The binder covers a surface of the bacteriocin resistance YdeI/OmpD-like protein that is formed by a short helical stretch and the loops around it. This surface combines a run of basic side chains, a loop rich in proline and cysteine that carries a tryptophan, and a nonpolar patch of valine and leucine. The binder is a 65-residue miniprotein with three helices.

Target sequence: MPSKNISEGVVHRLPNDLRKTLLADENTLELWENITPLARNEWICWVEDAKREDTRLKRINRVSSDLKAGKRRPCCWPGCPHRKK

Starting binder sequence: SMSEEELRAEAKLIIDEIMAKKPSRAEVERALRHYKALLRKTDDPETIELLKFIIEALEEWLAEN

Computed backbone of the complex, before any changes:
Amino acid sequence: MPSKNISEGVVHRLPNDLRKTLLADENTLELWENITPLARNEWICWVEDAKREDTRLKRINRVSSDLKAGKRRPCCWPGCPHRKK
Amino acid sequence: SMSEEELRAEAKLIIDEIMAKKPSRAEVERALRHYKALLRKTDDPETIELLKFIIEALEEWLAEN
Repeated sequence: MPSKNISEGVVHRLPNDLRKTLLADENTLELWENITPLARNEWICWVEDAKREDTRLKRINRVSSDLKAGKRRPCCWPGCPHRKK
Repeated sequence: SMSEEELRAEAKLIIDEIMAKKPSRAEVERALRHYKALLRKTDDPETIELLKFIIEALEEWLAEN
């Protein structure tokens, strides 16, 4: 039920902590379901790229706030220099 | 579902965001490999078409730079 009711990315499964955040807010979940599979894949990749737990939690919360602000993709696409160490 | 025109517009937004970061040639080649790998892993027609537009634009950039 949970994994089948929330859209995932192209190659990335939806991690449990992000899933809980999306389920906690109907508006956020609706926005998540209205972006492209490629965009969802990029949000998941961005969250999972965090090395530190506190950064990961900040990115998870930022997915919700950025979606509500009308953003459809994270600021950093896969392979973006900004995301790399 | 998105029309071809909407998918082209979405691809352009993605490309504009990539290029605003002033990527090196090597970074663009890495992005191209990434999108090609995703293309091989999806069977969703809209995602396939969007990826093809992104790939086309990146290849054109590499041919010119």

In the starting design, binder helix 1 forms salt bridges from Glu10 to target Arg72 and Arg73, and from Glu17 to target Arg73. Binder Ile18 and Ala31 lie against target Trp77, while binder Tyr35, Leu50 and Leu51 surround target Leu38. All structures and binding effects described here are computed, not measured.

Every mutation is in the binder. Each variant is built from and compared with the working design, the best one found up to that point.

## Variant 1: positions 14 and 27

Combining I14Y with E27F is predicted to be severely damaging. Originally, Ile14 in binder helix 1 rests against target Arg73, and Glu27 in helix 2 against target Pro81. With aromatic rings at both positions, the binder cannot be placed reliably, so neither mutation can be singled out. The starting design remains the working design.

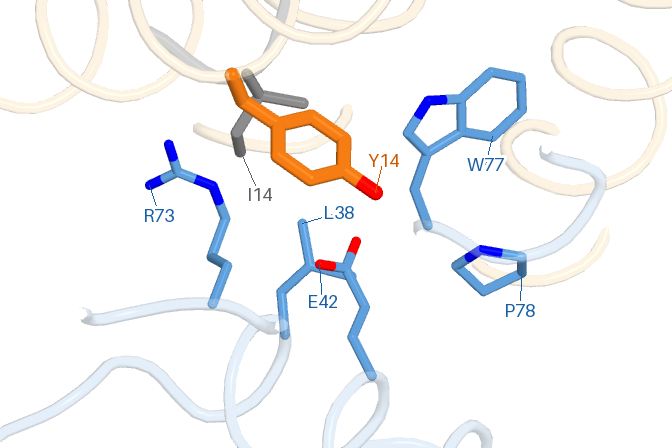
I14Y, overlaid on the earlier pose, with the old side chain gray, the new one orange and target residues including Arg73 and Trp77 blue. In every panel, a dashed line is a polar contact in that particular model; the text goes by what most predictions agree on, which may be fewer bonds.

## Variant 2: positions 2, 30, 38 and 50

With M2F, R30N, L38F and L50I, predicted binding is greatly reduced, and the set is discarded. Binder Met2 and Arg30 only graze the target beforehand, whereas binder Leu38 meets target Val11 and binder Leu50 meets target Leu38. Reshaping those leucines may spoil the nonpolar fit, but there is no dependable model of the complex to confirm this.

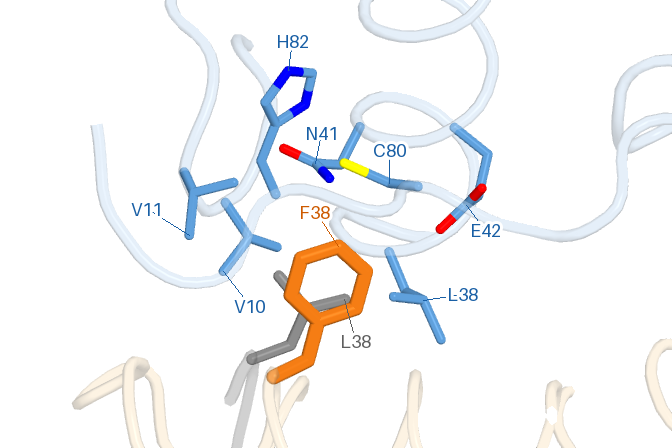
Binder mutation L38F with target Val10, Val11, Leu38 and Glu42.

## Variant 3: positions 27 and 44

The variant carrying E27K and D44V is expected to be a much weaker binder and is dropped. It reverses the charge beside target Pro81 and removes a loop carboxylate that skims target Pro37. Losing negative charge could be unfavorable against a basic surface, although the new contacts are too uncertain to interpret.

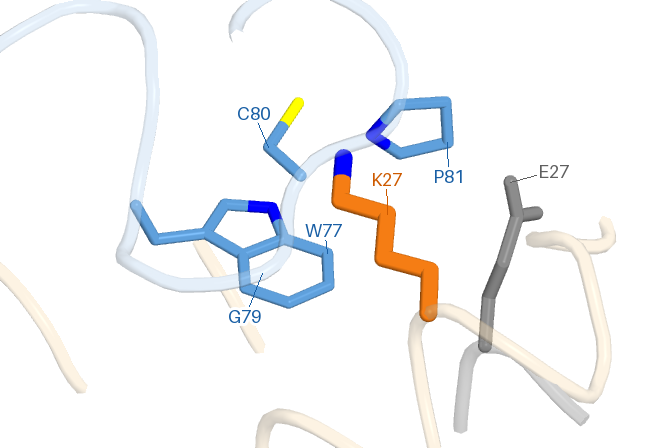
E27K, overlaid on the earlier pose, with target Trp77, Gly79, Cys80 and Pro81.

## Variant 4: positions 10, 14, 31 and 49

Together, E10D, I14Y, A31G and E49K are predicted to be advantageous, and this variant becomes the working design. The shorter binder Asp10 keeps the salt bridges to target Arg72 and Arg73. Binder Tyr14 still lies against target Arg73 and now also reaches Trp77, both suitable partners for a broad aromatic ring. Binder Gly31 gives up alanine's packing on that tryptophan, and position 49 makes no lasting contact before or after.

The binder shifts, gaining hydrogen bonds from its Lys21 to the target Cys75 backbone and from its Glu27 to target Trp77, while its Glu17 loses the bridge to target Arg73. No mutation can be credited alone, but the recurrence of I14Y shows that tyrosine is acceptable here in a different context from variant 1.

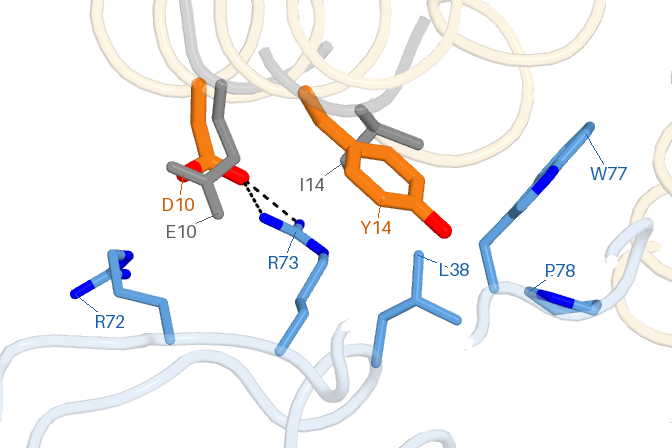
E10D and I14Y with target Arg72, Arg73 and Trp77.

## Variant 5: position 50

L50D alone is predicted to be helpful and is carried forward. In binder helix 3, Leu50 offers only nonpolar contact with target Leu38. Aspartate preserves that contact while adding a hydrogen bond to target Thr36 and a salt bridge to target Arg73. The position borders both nonpolar and charged surface, and these polar partners probably repay the cost of drawing a carboxylate out of water.

The pose adjusts again. Binder Glu17 pairs with target Lys71 and binder Tyr14 reaches target Cys75, while the recently gained hydrogen bonds from binder Lys21 and Glu27 disappear.

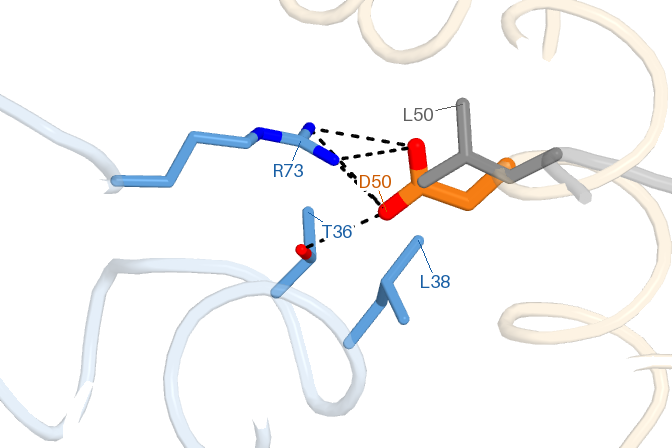
L50D with target Thr36, Leu38 and Arg73.

## Variant 6: positions 7 and 27

Predicted binding is sharply reduced by L7F with E27R, and neither is kept. Binder Glu27 by now forms a salt bridge with target Lys84, whereas arginine finds no stable partner. Position 7 stays marginal, brushing target Arg73 in place of Thr36. The binder moves, and its helix 1 loses contacts that include the bridge to target Lys71. Charge reversal is a plausible contributor, though it is not tested alone.

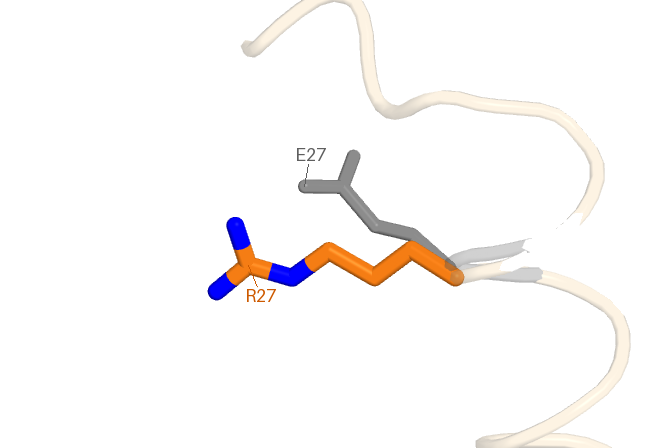
E27R, with the old binder overlaid on the new pose and no target residue near enough to draw.

## Variant 7: positions 21 and 35

K21G and Y35P yield what is expected to be a stronger binder, and both enter the working design. Binder Lys21 previously lies against target Pro81, and binder Tyr35 against target Trp77. Glycine only skirts target Pro78 and Gly79, and proline makes no persistent contact.

Elsewhere, binder Leu7, Glu17 and Glu27 gain packing against target Thr36, Cys75 and Pro78, respectively, while other contacts lapse, including the bridge to target Lys84. Glycine and proline usually destabilize helices. They may let the binder settle differently here, but the contacts do not clearly explain the gain.

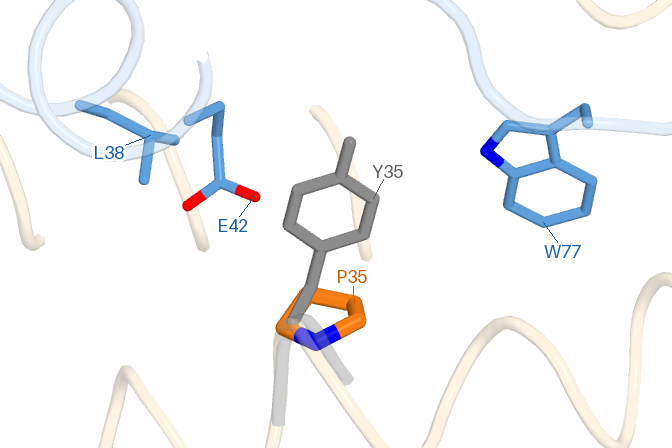
Y35P with target Leu38, Glu42 and Trp77.

## Variant 8: positions 44 and 58

The pair D44M and L58I is predicted to be harmful and is not retained. Methionine in the binder loop makes fuller contact with target Pro37 than aspartate does, and binder Ile58, like leucine, touches target Trp77. However, binder Tyr14 loses its hydrogen bond to target Trp77 and its contact with Cys75, and binder Leu7 leaves target Thr36. These losses may outweigh the added packing.

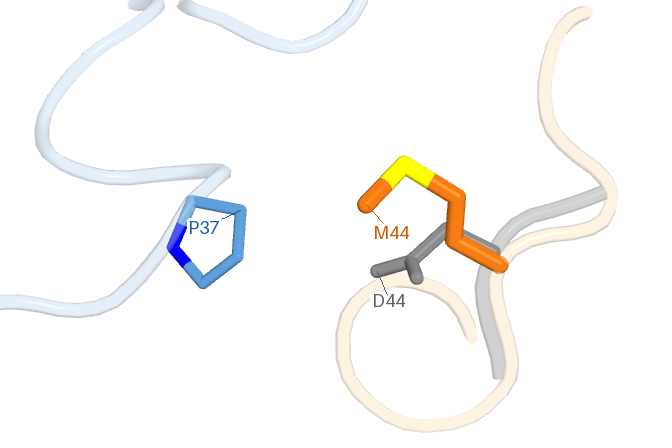
D44M with target Pro37.

## Variant 9: positions 2 and 17

M2A with E17W is predicted to be highly damaging, so the working design stands. Binder Met2 is peripheral, but binder Glu17 bridges to target Lys71 and lies along Cys75. Tryptophan cannot form that ion pair and needs far more room, making it the likelier cause, although the variant has no trustworthy pose.

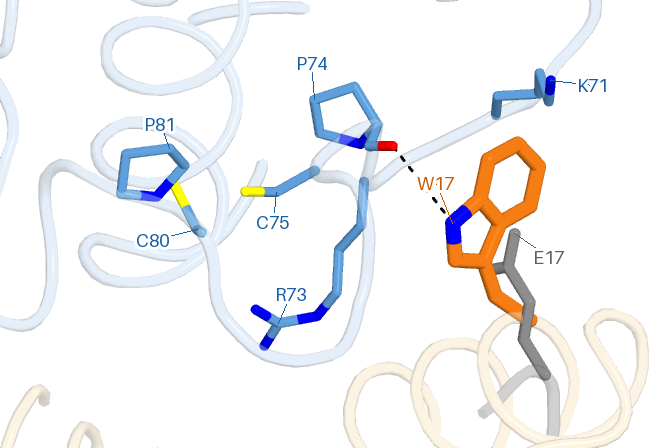
E17W with target Lys71, Arg73, Cys75 and Pro81.

## Variant 10: positions 2 and 50

M2Y and D50A are expected to give a far weaker binder and are set aside. No convincing complex emerges. Alanine lacks the carboxylate through which binder Asp50 engages target Thr36 and Arg73, so the result agrees with variant 5, though a contribution from tyrosine at the peripheral position 2 cannot be excluded.

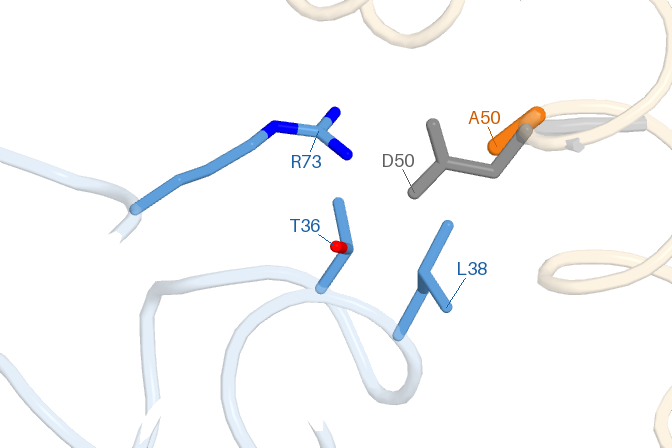
D50A, overlaid on the earlier pose, with target Thr36, Leu38 and Arg73.

## Variant 11: position 10

D10S by itself greatly reduces predicted binding, and aspartate is retained. Binder Asp10 nestles against target Arg72 and forms salt bridges with both Arg72 and Arg73. Serine manages only a hydrogen bond to target Arg73. With the other contacts essentially unchanged, this suggests that the arginines need a negative charge opposite them and that a neutral hydroxyl is insufficient.

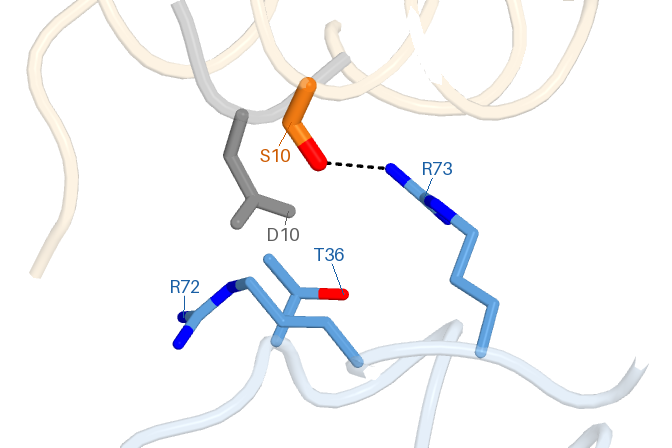
D10S with target Thr36, Arg72 and Arg73.

## Variant 12: position 17

E17D is predicted to be tolerated, with binding about unchanged. The shorter acid maintains the salt bridge to target Lys71 but no longer lies against target Cys75, suggesting that charge matters more than length here. With no clear gain, the working design keeps Glu17.

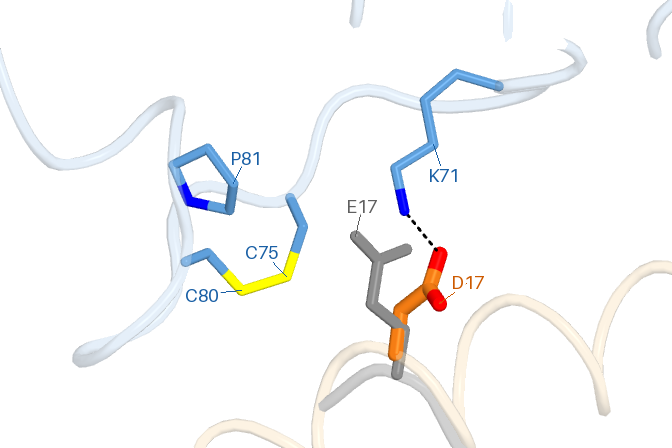
E17D with target Lys71, Cys75, Cys80 and Pro81.

## Variant 13: positions 14 and 27

Y14L together with E27V is predicted to be very harmful and is rejected. Binder Tyr14 spans target Arg73 and Cys75 and hydrogen-bonds to Trp77, while binder Glu27 rests on target Pro78. Leucine has neither ring nor hydroxyl, and valine is uncharged and less suited to a helix. Either change could matter, and the variant's placement is too uncertain to distinguish them.

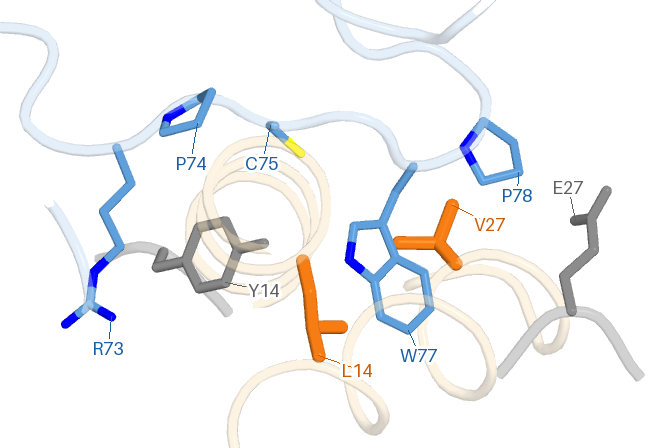
Y14L and E27V, overlaid on the earlier pose, with target Arg73, Cys75, Trp77 and Pro78.

## Variant 14: positions 7, 18, 51 and 58

With L7F, I18T, L51F and L58Y, predicted binding is much reduced, and none is adopted. The phenylalanines extend the leucines' contacts, adding target Pro37 from position 7 and target Val10 from position 51. In contrast, binder Thr18 and Tyr58 lose the packing that isoleucine and leucine provide against target Trp77. The binder shifts, and its Tyr14 also loses the hydrogen bond to that residue. Disrupting the tryptophan's surroundings probably costs more than the larger rings recover.

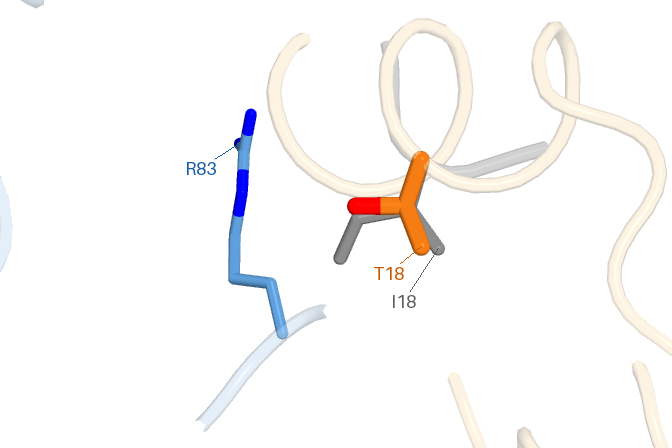
I18T with target Arg83, the old binder overlaid on the new pose.

## Variant 15: positions 14, 17, 46 and 50

The combination Y14F, E17W, E46Q and D50N is predicted to be strongly damaging and is discarded. It removes the hydroxyl of binder Tyr14, a hydrogen-bond partner of target Trp77, along with the charges paired with target Lys71 and Arg73. It also neutralizes binder Glu46 beside target Pro37. The loss of polar pairing is a reasonable explanation, but no reliable pose is available to apportion it.

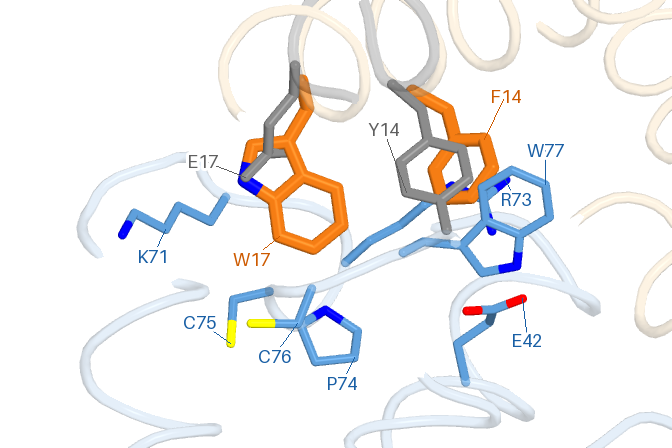
E17W and Y14F with target Lys71, Arg73, Cys75 and Trp77.

## Variant 16: positions 17, 46, 51 and 58

A design with E17D, E46Q, L51D and L58F is expected to be a weaker binder and is not carried forward. Binder Asp17 keeps the bridge to target Lys71 and adds a hydrogen bond to His82, while binder Gln46 leaves target Pro37. Binder Asp51 and Phe58 still meet target Leu38 and Trp77, respectively, but binder Tyr14 switches its hydrogen bond from target Trp77 to the Pro74 backbone.

Since E17D alone appears harmless, the other mutations are more suspect. Unlike binder Asp50, Asp51 sits against nonpolar surface without gaining a charged partner.

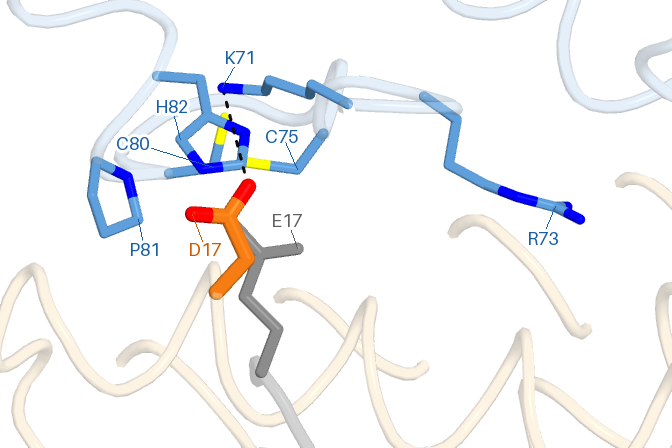
E17D with target Lys71, Cys75 and His82.

## Variant 17: positions 10, 17, 38 and 47

Predicted binding is steeply reduced by D10L, E17R, L38F and T47S, leaving the working design in place. The binder adopts a different pose. Its Leu10 moves from target Arg72 and Arg73 to Val10, Leu38 and Arg83, and its Arg17 pairs with target Glu8 instead of Lys71. Binder Phe38 trades target Val11 for Asn34, and binder Ser47 loses threonine's packing on target Val10 and Leu38. The helix 1 acids may therefore help set the binder's orientation.

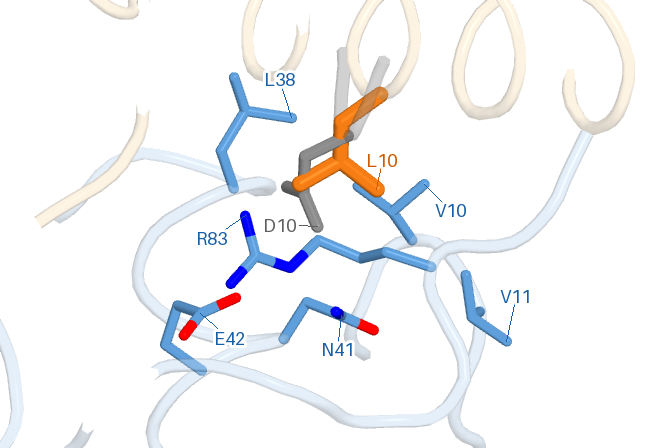
D10L with target Val10, Leu38 and Arg83, the old binder overlaid on the new pose.

## Variant 18: positions 7 and 28

L7M and V28A are together predicted to be severely harmful and are not kept. Binder Leu7 lies against target Thr36 and binder Val28 against target Trp77, and neither replacement sustains a contact. Binder Tyr14 and Glu17 also lose their packing with target Cys75. Both new side chains are nonpolar, so size and shape appear to matter at one or both sites.

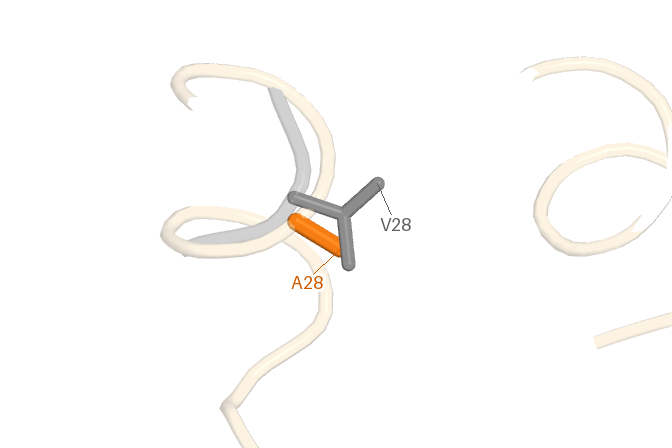
V28A, with the old binder overlaid on the new pose and no target residue within drawing distance.

## The final design and the target's preferences

The best design overall is variant 7, which carries E10D, I14Y, K21G, A31G, Y35P, E49K and L50D. It is expected to be a much stronger binder than the starting design, and its interface is modelled with confidence.

Final binder sequence: SMSEEELRADAKLYIDEIMAGKPSRAEVERGLRHPKALLRKTDDPETIKDLKFIIEALEEWLAEN

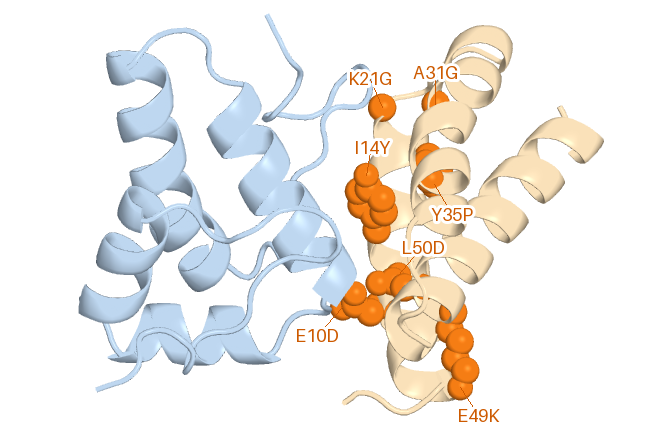
The whole final complex, with the target pale blue, the binder pale orange and side chains that differ from the start as orange spheres.

The predictions favor acidic side chains facing the target's basic loop. The clearest cases, each supported by a single mutation, are binder Asp10 opposite target Arg72 and Arg73, and binder Asp50 between target Thr36 and Arg73. At binder position 17, either glutamate or aspartate serves target Lys71.

On the less direct evidence of combined mutations, they also favor surrounding target Trp77 with a hydrogen-bonding tyrosine at binder position 14 and the aliphatic binder residues Ile18, Val28 and Leu58. Binder Leu38, Thr47 and Leu51 provide uncharged cover for target Val10, Val11 and Leu38, and binder Leu7 rests on target Thr36. The predictions disfavor removing or reversing the interface acids, including binder Glu27, shrinking the side chains at positions 18 and 28, and exchanging the interface leucines for bulky aromatic residues.